The target is a DeoR-family transcriptional repressor of the fructose operon from Pseudomonadota, possibly a single domain of it.

Target sequence: MAEYFIRQFNVDKLILNAASIDVDRGLICTSSPVNASVARAMIDVSNRVIVVADHSKFTKSSLSVITRIEDVGVIVTDAGARGIIETVPEKLRKKFVIAH

Starting minibinder sequence: MLYLSSTMKKLYKKVWKDYLEPYKLEELEIEEIDDDDGVNIQVDKNGNIYEIDPKKIKKIKKK

Structure prediction before any mutation:
């Protein structure tokens, strides 16, 4: 139901809450396949995707994949993620923004 | 029902300031605690806000 409704809007920006971000595999994940399907639909109709996740979400994931880090616009996180961001390939580091 | 952590509140405030301020939107009161079922928000080019998780819609409309 929500998936069909989402696809009818001309969306500019999506603020997406991630359950985990696996920086080693470059993946943004959610808790279930249903949540992943809804999130992908929202991404598909959005001009820009802004991910929010605090530092505790930077874990290896066995969850359902939403999308890749390279495919989102920016990831907003907190200062606790600084050490993990430094391990990210240089090409992807610019996607991360630390809220102060 | 989980409460939004102070860290997550800070992240949403930065998003509003950096990415949503041109729409002059009222900052939403978000009660959801950060997990993979957290709040996803869509904004159209006119600044209309849509929250897509039906379980959380009532909390977004409270101011």
């Amino acid at each position: 139901m929500a998936e069909y409704f989402i696809r009818q809007f001309n969306v500019d920006k999506l603020i997406l809450n991630a359950a985990s971000i696996d920086v080693d595999r470059g993946l943004i994940c959610t808790s279930s396949p249903v949540n992943a399907s809804v999130a992908r639909a929202m991404i598909d109709v959005s001009n820009r995707v802004i991910v929010v996740a605090d530092h505790s979400k930077f874990t290896k994931s066995s969850l359902s994949v939403i999308t890749r880090i390279e495919d989102v616009g920016v990831i907003v996180t907190d200062a606790g993620a600084r050490g993990i961001i430094e391990t990210v390939p240089e090409k992807l580091r610019k996607k991360f923004v630390i809220a102060h | 029902m989980l409460y939004l952590s102070s860290t997550m509140k800070k992240l949403y405030k930065k998003v509003w300031k950096d990415y949503l301020e041109p729409y002059k939107l009222e900052e939403l009161e978000i009660e959801e605690i950060d997990d993979d079922d957290g709040v996803n928000i869509q904004v159209d080019k006119n600044g209309n806000i849509y929250e897509i998780d039906p379980k959380k819609i009532k909390k977004i409309k409270k101011k």

All structures and binding outcomes here are predictions from modeled complexes, not measurements.

Compared with the starting design, the binder carrying L11T shows a predicted loss of affinity. L11, in the binder's first helix, rests against target A53, D54, V76, T77 and D78, whereas threonine reaches only V52 and V76. The shorter, more polar side chain probably underfills this site.

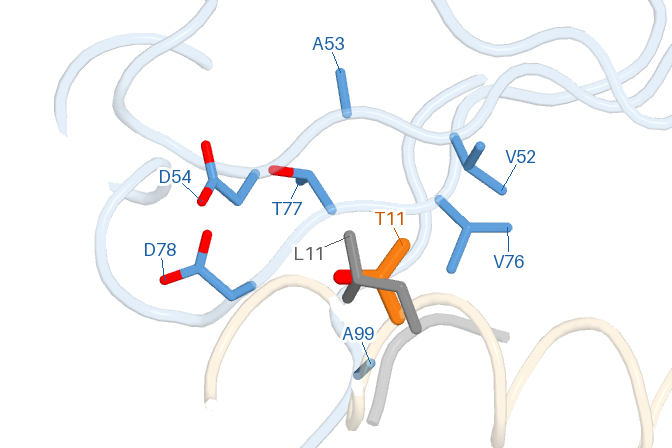
L11T near target V52, A53, D54, V76, T77 and D78, with the old side chain gray, the new one orange and target residues blue. Here and below, any dashes link polar atoms that lie close in one sampled model; the text goes by what most predictions agree on, which may be fewer bonds.

Introduced into the binder, V39T/K56S improves predicted affinity and becomes the incumbent, the best design so far. Loop residue V39 grazes target I15 and N17, and threonine grazes only N17. Strand residue K56 has no steady contact, while serine brushes target A2. Nearby, binder D35 gains a hydrogen bond to target N17, although this mutant alone cannot apportion the credit.

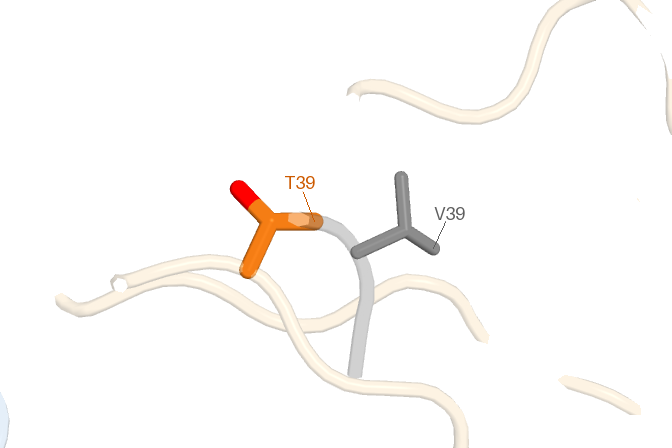
V39T, with no target residue close enough to draw.

For the D37T mutant, the interface is predicted to bind far worse. The binder's loop aspartate lies against target A19 and hydrogen-bonds to T30 and S31, including the S31 backbone. Threonine keeps none of these contacts, suggesting that the site needs the reach and hydrogen-bond acceptors of a carboxylate.

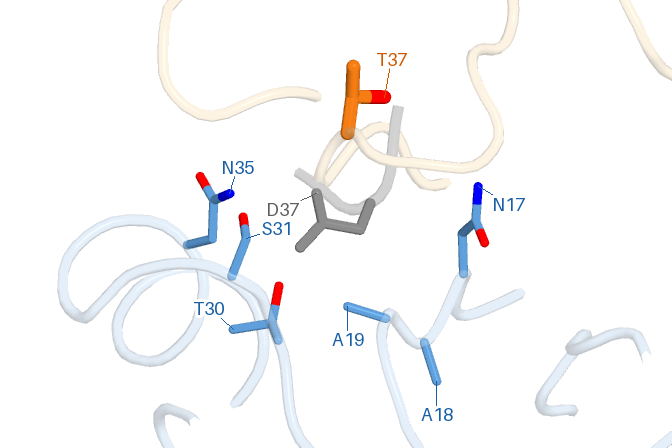
D37T beside target A19, T30 and S31.

Predicted affinity after Y19H is improved, and the mutation joins the incumbent. In the binder's first helix, tyrosine contacts target R48, I50 and V74; histidine keeps I50 and exchanges the others for K13. A smaller polar ring may fit better between the target's lysine and isoleucine.

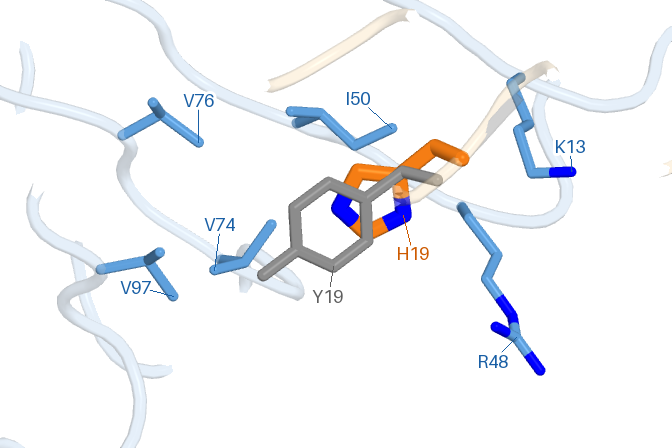
Y19H among target K13, R48, I50 and V74.

Relative to the incumbent, the binder carrying M1P/D36E loses predicted affinity. Position 1 has no steady contact as either residue, and loop position 36 keeps its backbone hydrogen bond to target N17. Neighboring D37 loses its backbone bond to target T30, which could reflect a shifted loop, but neither mutation is tested alone.

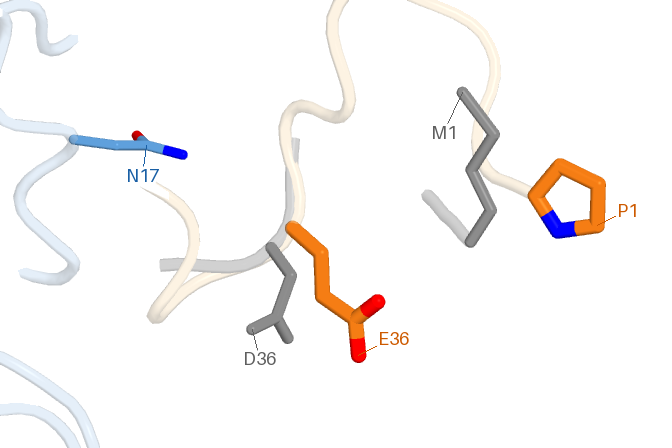
M1P/D36E, with target N17.

Placed in the incumbent, D18V severely compromises predicted affinity. Neither side chain at this helical position steadily touches the target. Binder K10 loses target H100, while H19 and I52 gain contacts, so the interface offers no clear explanation. A β-branched, hydrophobic valine may be poorly suited to this part of the helix.

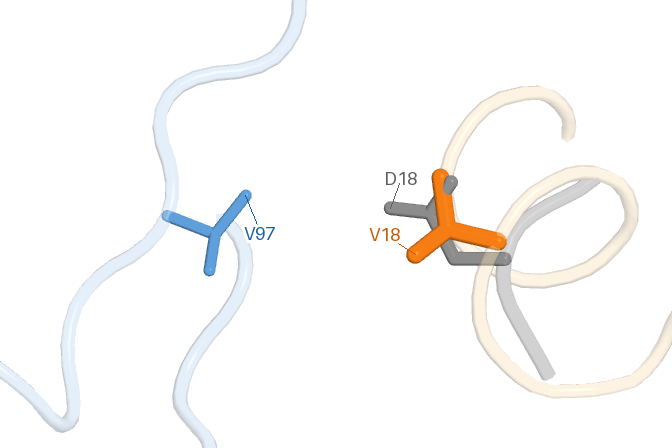
D18V near target V97.

The L11I/P54A mutant is expected to bind worse. Isoleucine in the binder's helix retains target D54, V76 and T77 and adds V52, but gives up A53 and D78. Binder loop residue P54 nestles against target V34 and V38, which alanine only skims. Losing the proline's nonpolar, rigid ring could contribute, as could the altered fit at position 11.

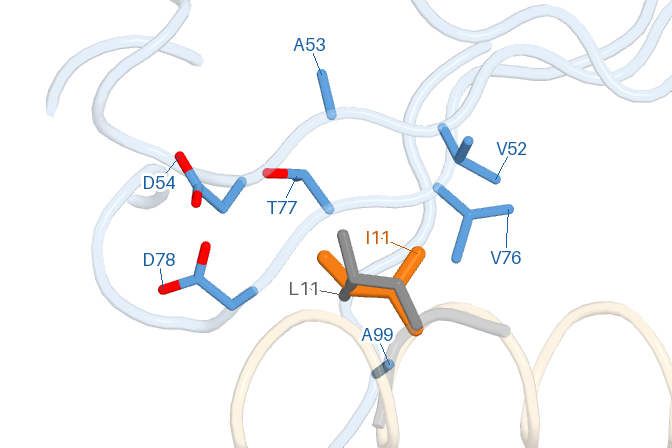
L11I among target V52, A53, D54, V76, T77 and D78.

After H19Y/D36E, predicted affinity is reduced. The restored tyrosine returns to target R48 and V74 at the expense of K13. Glutamate preserves the backbone bond to target N17, while binder D37 again loses its backbone bond to T30. The result agrees with the earlier preference for histidine, though D36E may also contribute.

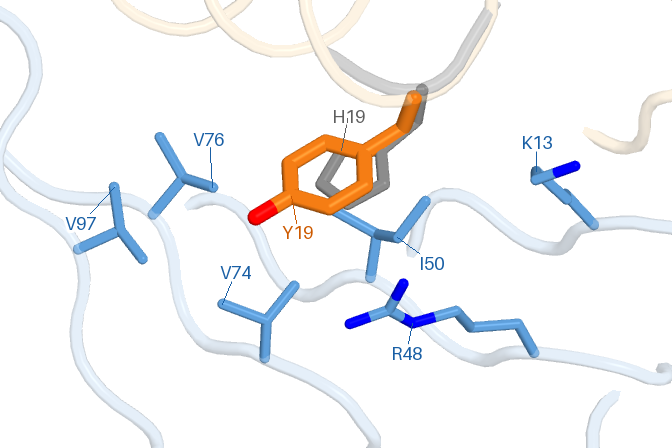
H19Y among target K13, R48, I50 and V74.

Against the incumbent, the binder carrying T39V shows a large predicted loss of affinity. Valine again brushes target I15 as well as N17, but binder D35 loses its backbone bond to N17, and M8 and K10 lose target V52 and H100. This reversal isolates position 39 and supports a role for threonine in the earlier gain. The side chains are similar in shape, so the hydroxyl may help organize the loop.

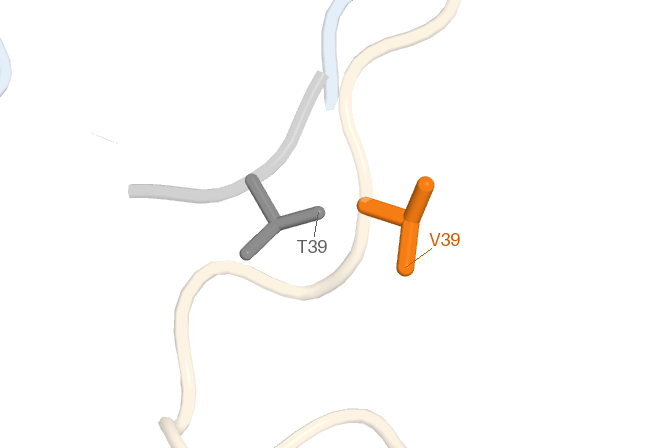
T39V, with no target residue near enough to show.

Introducing L11I/Q42M leaves predicted affinity about the same, and the incumbent stays. Isoleucine shifts its contacts as before. On the binder's first strand, Q42 touches target V11, and methionine extends this to target F9 and M42. Either both mutations are tolerated, or the added hydrophobic contact offsets a cost at position 11.

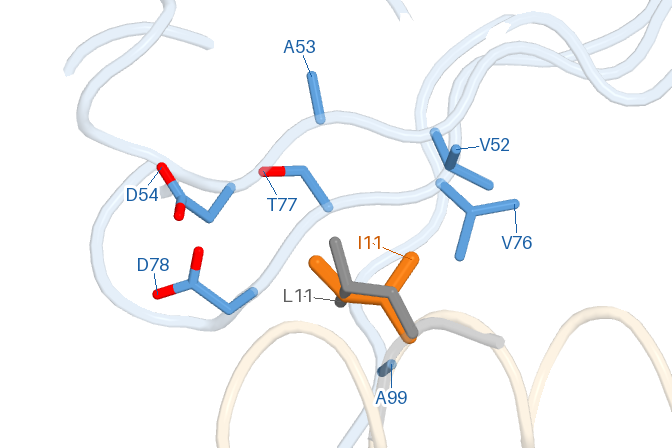
L11I with target V52, A53, D54, V76, T77 and D78.

For the K9R/H19Y mutant, the modeled interface binds worse. Helical position 9 stays positively charged and has no steady contact either way, while tyrosine again trades target K13 for R48 and V74. Given the isolated comparison at position 19, tyrosine is the likelier cause.

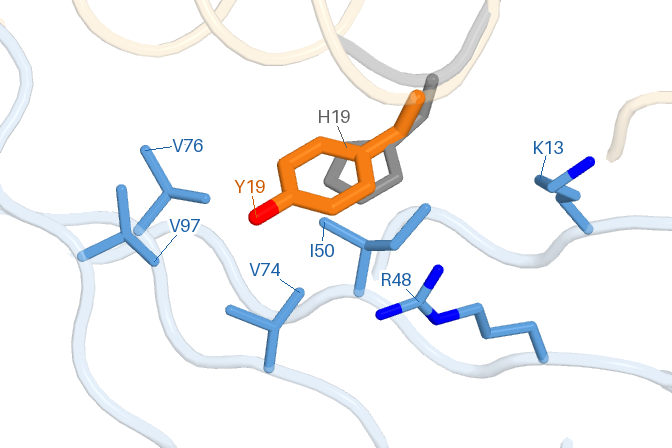
H19Y beside target K13, R48, I50 and V74.

Predicted affinity falls with D34N/D37V. Binder loop residue D34 only grazes target N17, and asparagine makes no steady contact. Valine at 37 still touches target A19 but cannot supply the aspartate's side-chain hydrogen bonds to T30 and S31. As with D37T, losing that polar network is a plausible cause, although D34N is not separated from it.

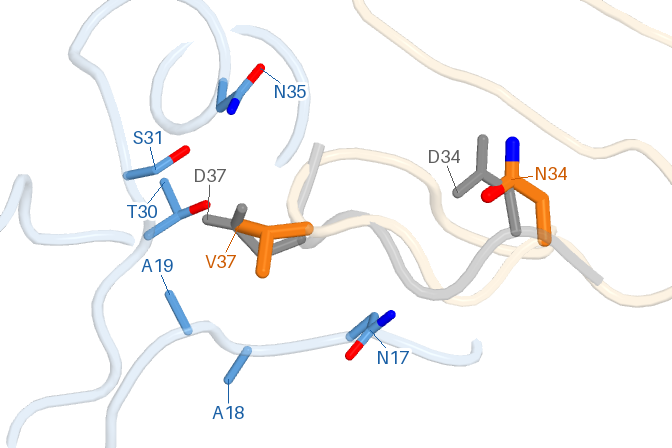
D34N/D37V near target N17, A19, T30 and S31.

Compared with the incumbent, the binder carrying M8F/N40D suffers a steep predicted loss of affinity. Helical M8 lies against target V52 and D54, whereas phenylalanine only skims N17, D54 and K57. Aspartate at strand position 40 keeps the asparagine's contacts with target L16, M42 and the N17 backbone, but binder D35 and D36 lose their bonds to N17. A rigid ring may fit poorly, or the added charge may disturb the adjacent acidic loop.

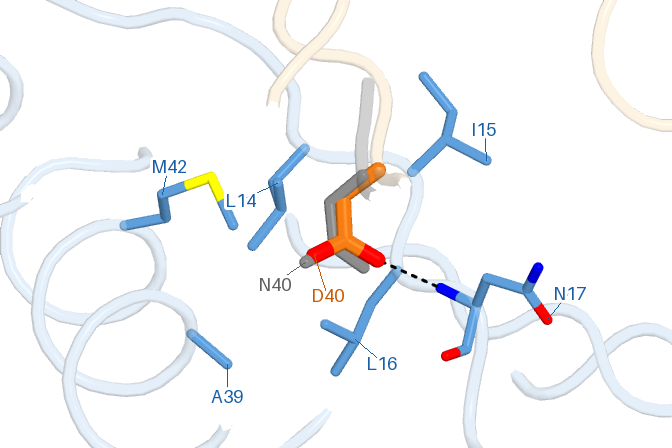
N40D beside target L16, N17 and M42.

In the incumbent, H19Y/P54A compromises predicted affinity. Tyrosine once more gives up target K13, and alanine loosens the contact with target V34 and V38. Binder D35 also loses its bonds to target N17. Histidine's known advantage in the models could account for the result, leaving the cost of P54A uncertain.

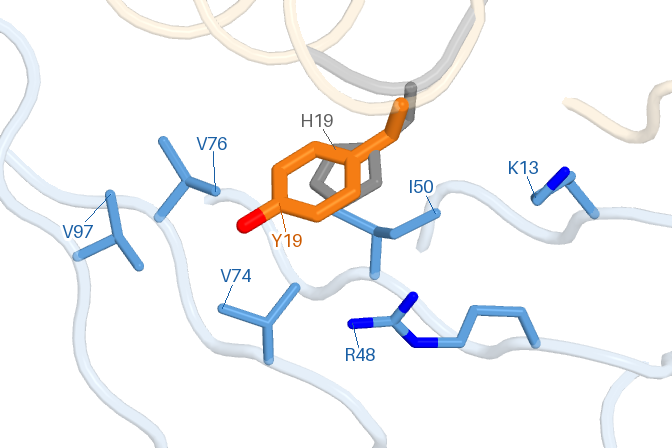
H19Y with target K13, R48, I50 and V74.

The I41T/D44G mutant is predicted to bind worse. Both positions lie on the binder's first strand. Threonine keeps the backbone pairing and side-chain contact with target I15, and glycine, like aspartate, grazes target N10, V11 and D12. These unchanged partners explain little, but threonine offers less nonpolar surface and glycine may loosen the strand. Binder M8 also loses target V52, and D35 its bonds to N17.

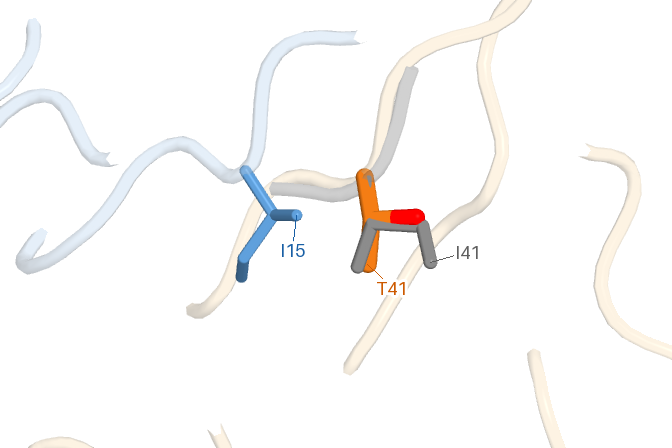
I41T against target I15.

After L28K, computed affinity is reduced. This binder loop position has no steady target contact as leucine or lysine. Elsewhere, binder H19 exchanges target K13 for V74, M8 loses V52, and D35 loses a hydrogen bond to N17. The effect appears indirect, perhaps because the leucine supports the binder's own fold.

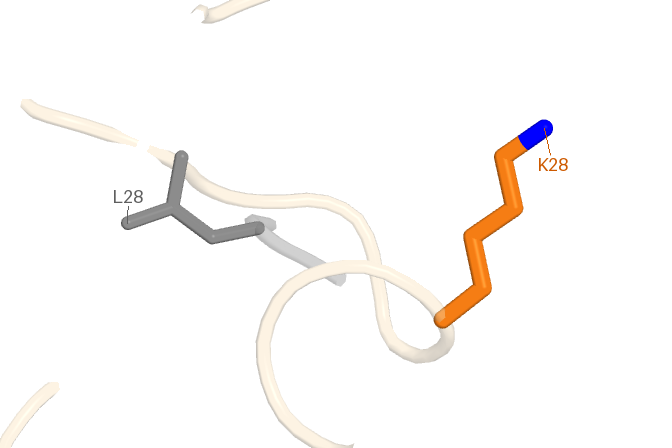
L28K, with the old binder laid onto the new pose and no target residue close enough to draw.

Relative to the incumbent, the binder carrying N46D/P54A shows a large predicted drop in affinity. Loop position 46 makes no steady contact before or after. Alanine again only brushes target V34 and V38, and binder D37 loses its backbone bond to T30. Every mutant containing P54A fares worse, but each carries a second mutation, and the contacts do not explain the size of this loss.

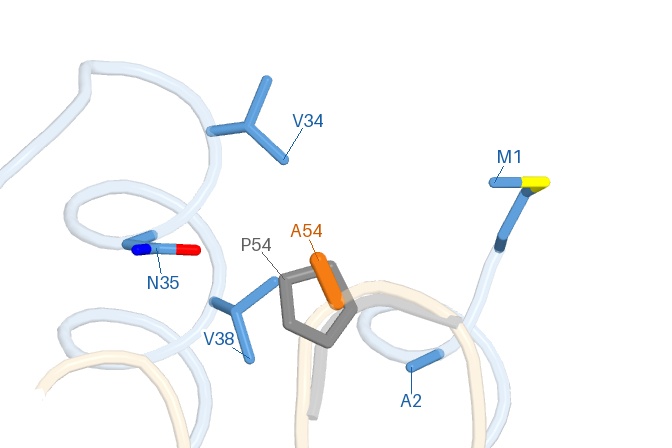
P54A near target A2, V34, N35 and V38.

The best design overall carries Y19H/V39T/K56S. It is predicted to bind far better than the starting design, through a confidently modeled interface.

Final sequence: MLYLSSTMKKLYKKVWKDHLEPYKLEELEIEEIDDDDGTNIQVDKNGNIYEIDPKSIKKIKKK

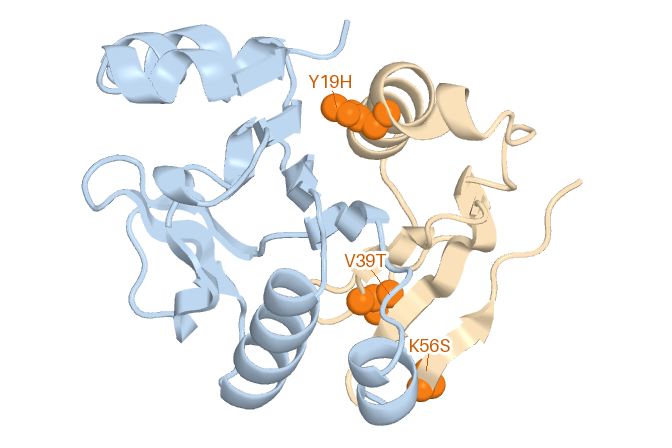
The final complex, with the target pale blue, the binder pale orange and side chains that differ from the start as orange spheres.

The predictions favor a binder that combines a helix, a paired strand and a polar loop. On the helix, M8, L11, Y12 and V15 cover the target surface around I15, I50, V52 and V76. Position 11 favors a large aliphatic side chain over threonine, and position 19 favors histidine over tyrosine beside target K13 and I50. On the strand, binder I41 and V43 pair through their backbones with target I15, K13 and D12, while I52, P54 and I57 add nonpolar contact with the target's helical F5, V34, V38 and M42. In the loop, the models favor aspartate at 37 for bonding to target T30 and S31, and threonine at 39, which may help present binder D35 to target N17.

The predictions argue most strongly against threonine at binder position 37 and valine at 18 or 39, and also against lysine at 28, even though positions 18, 28 and 39 make little or no direct contact. Keeping M8, N40, I41, D44 and P54 is prudent but less certain, since each is changed only alongside another mutation.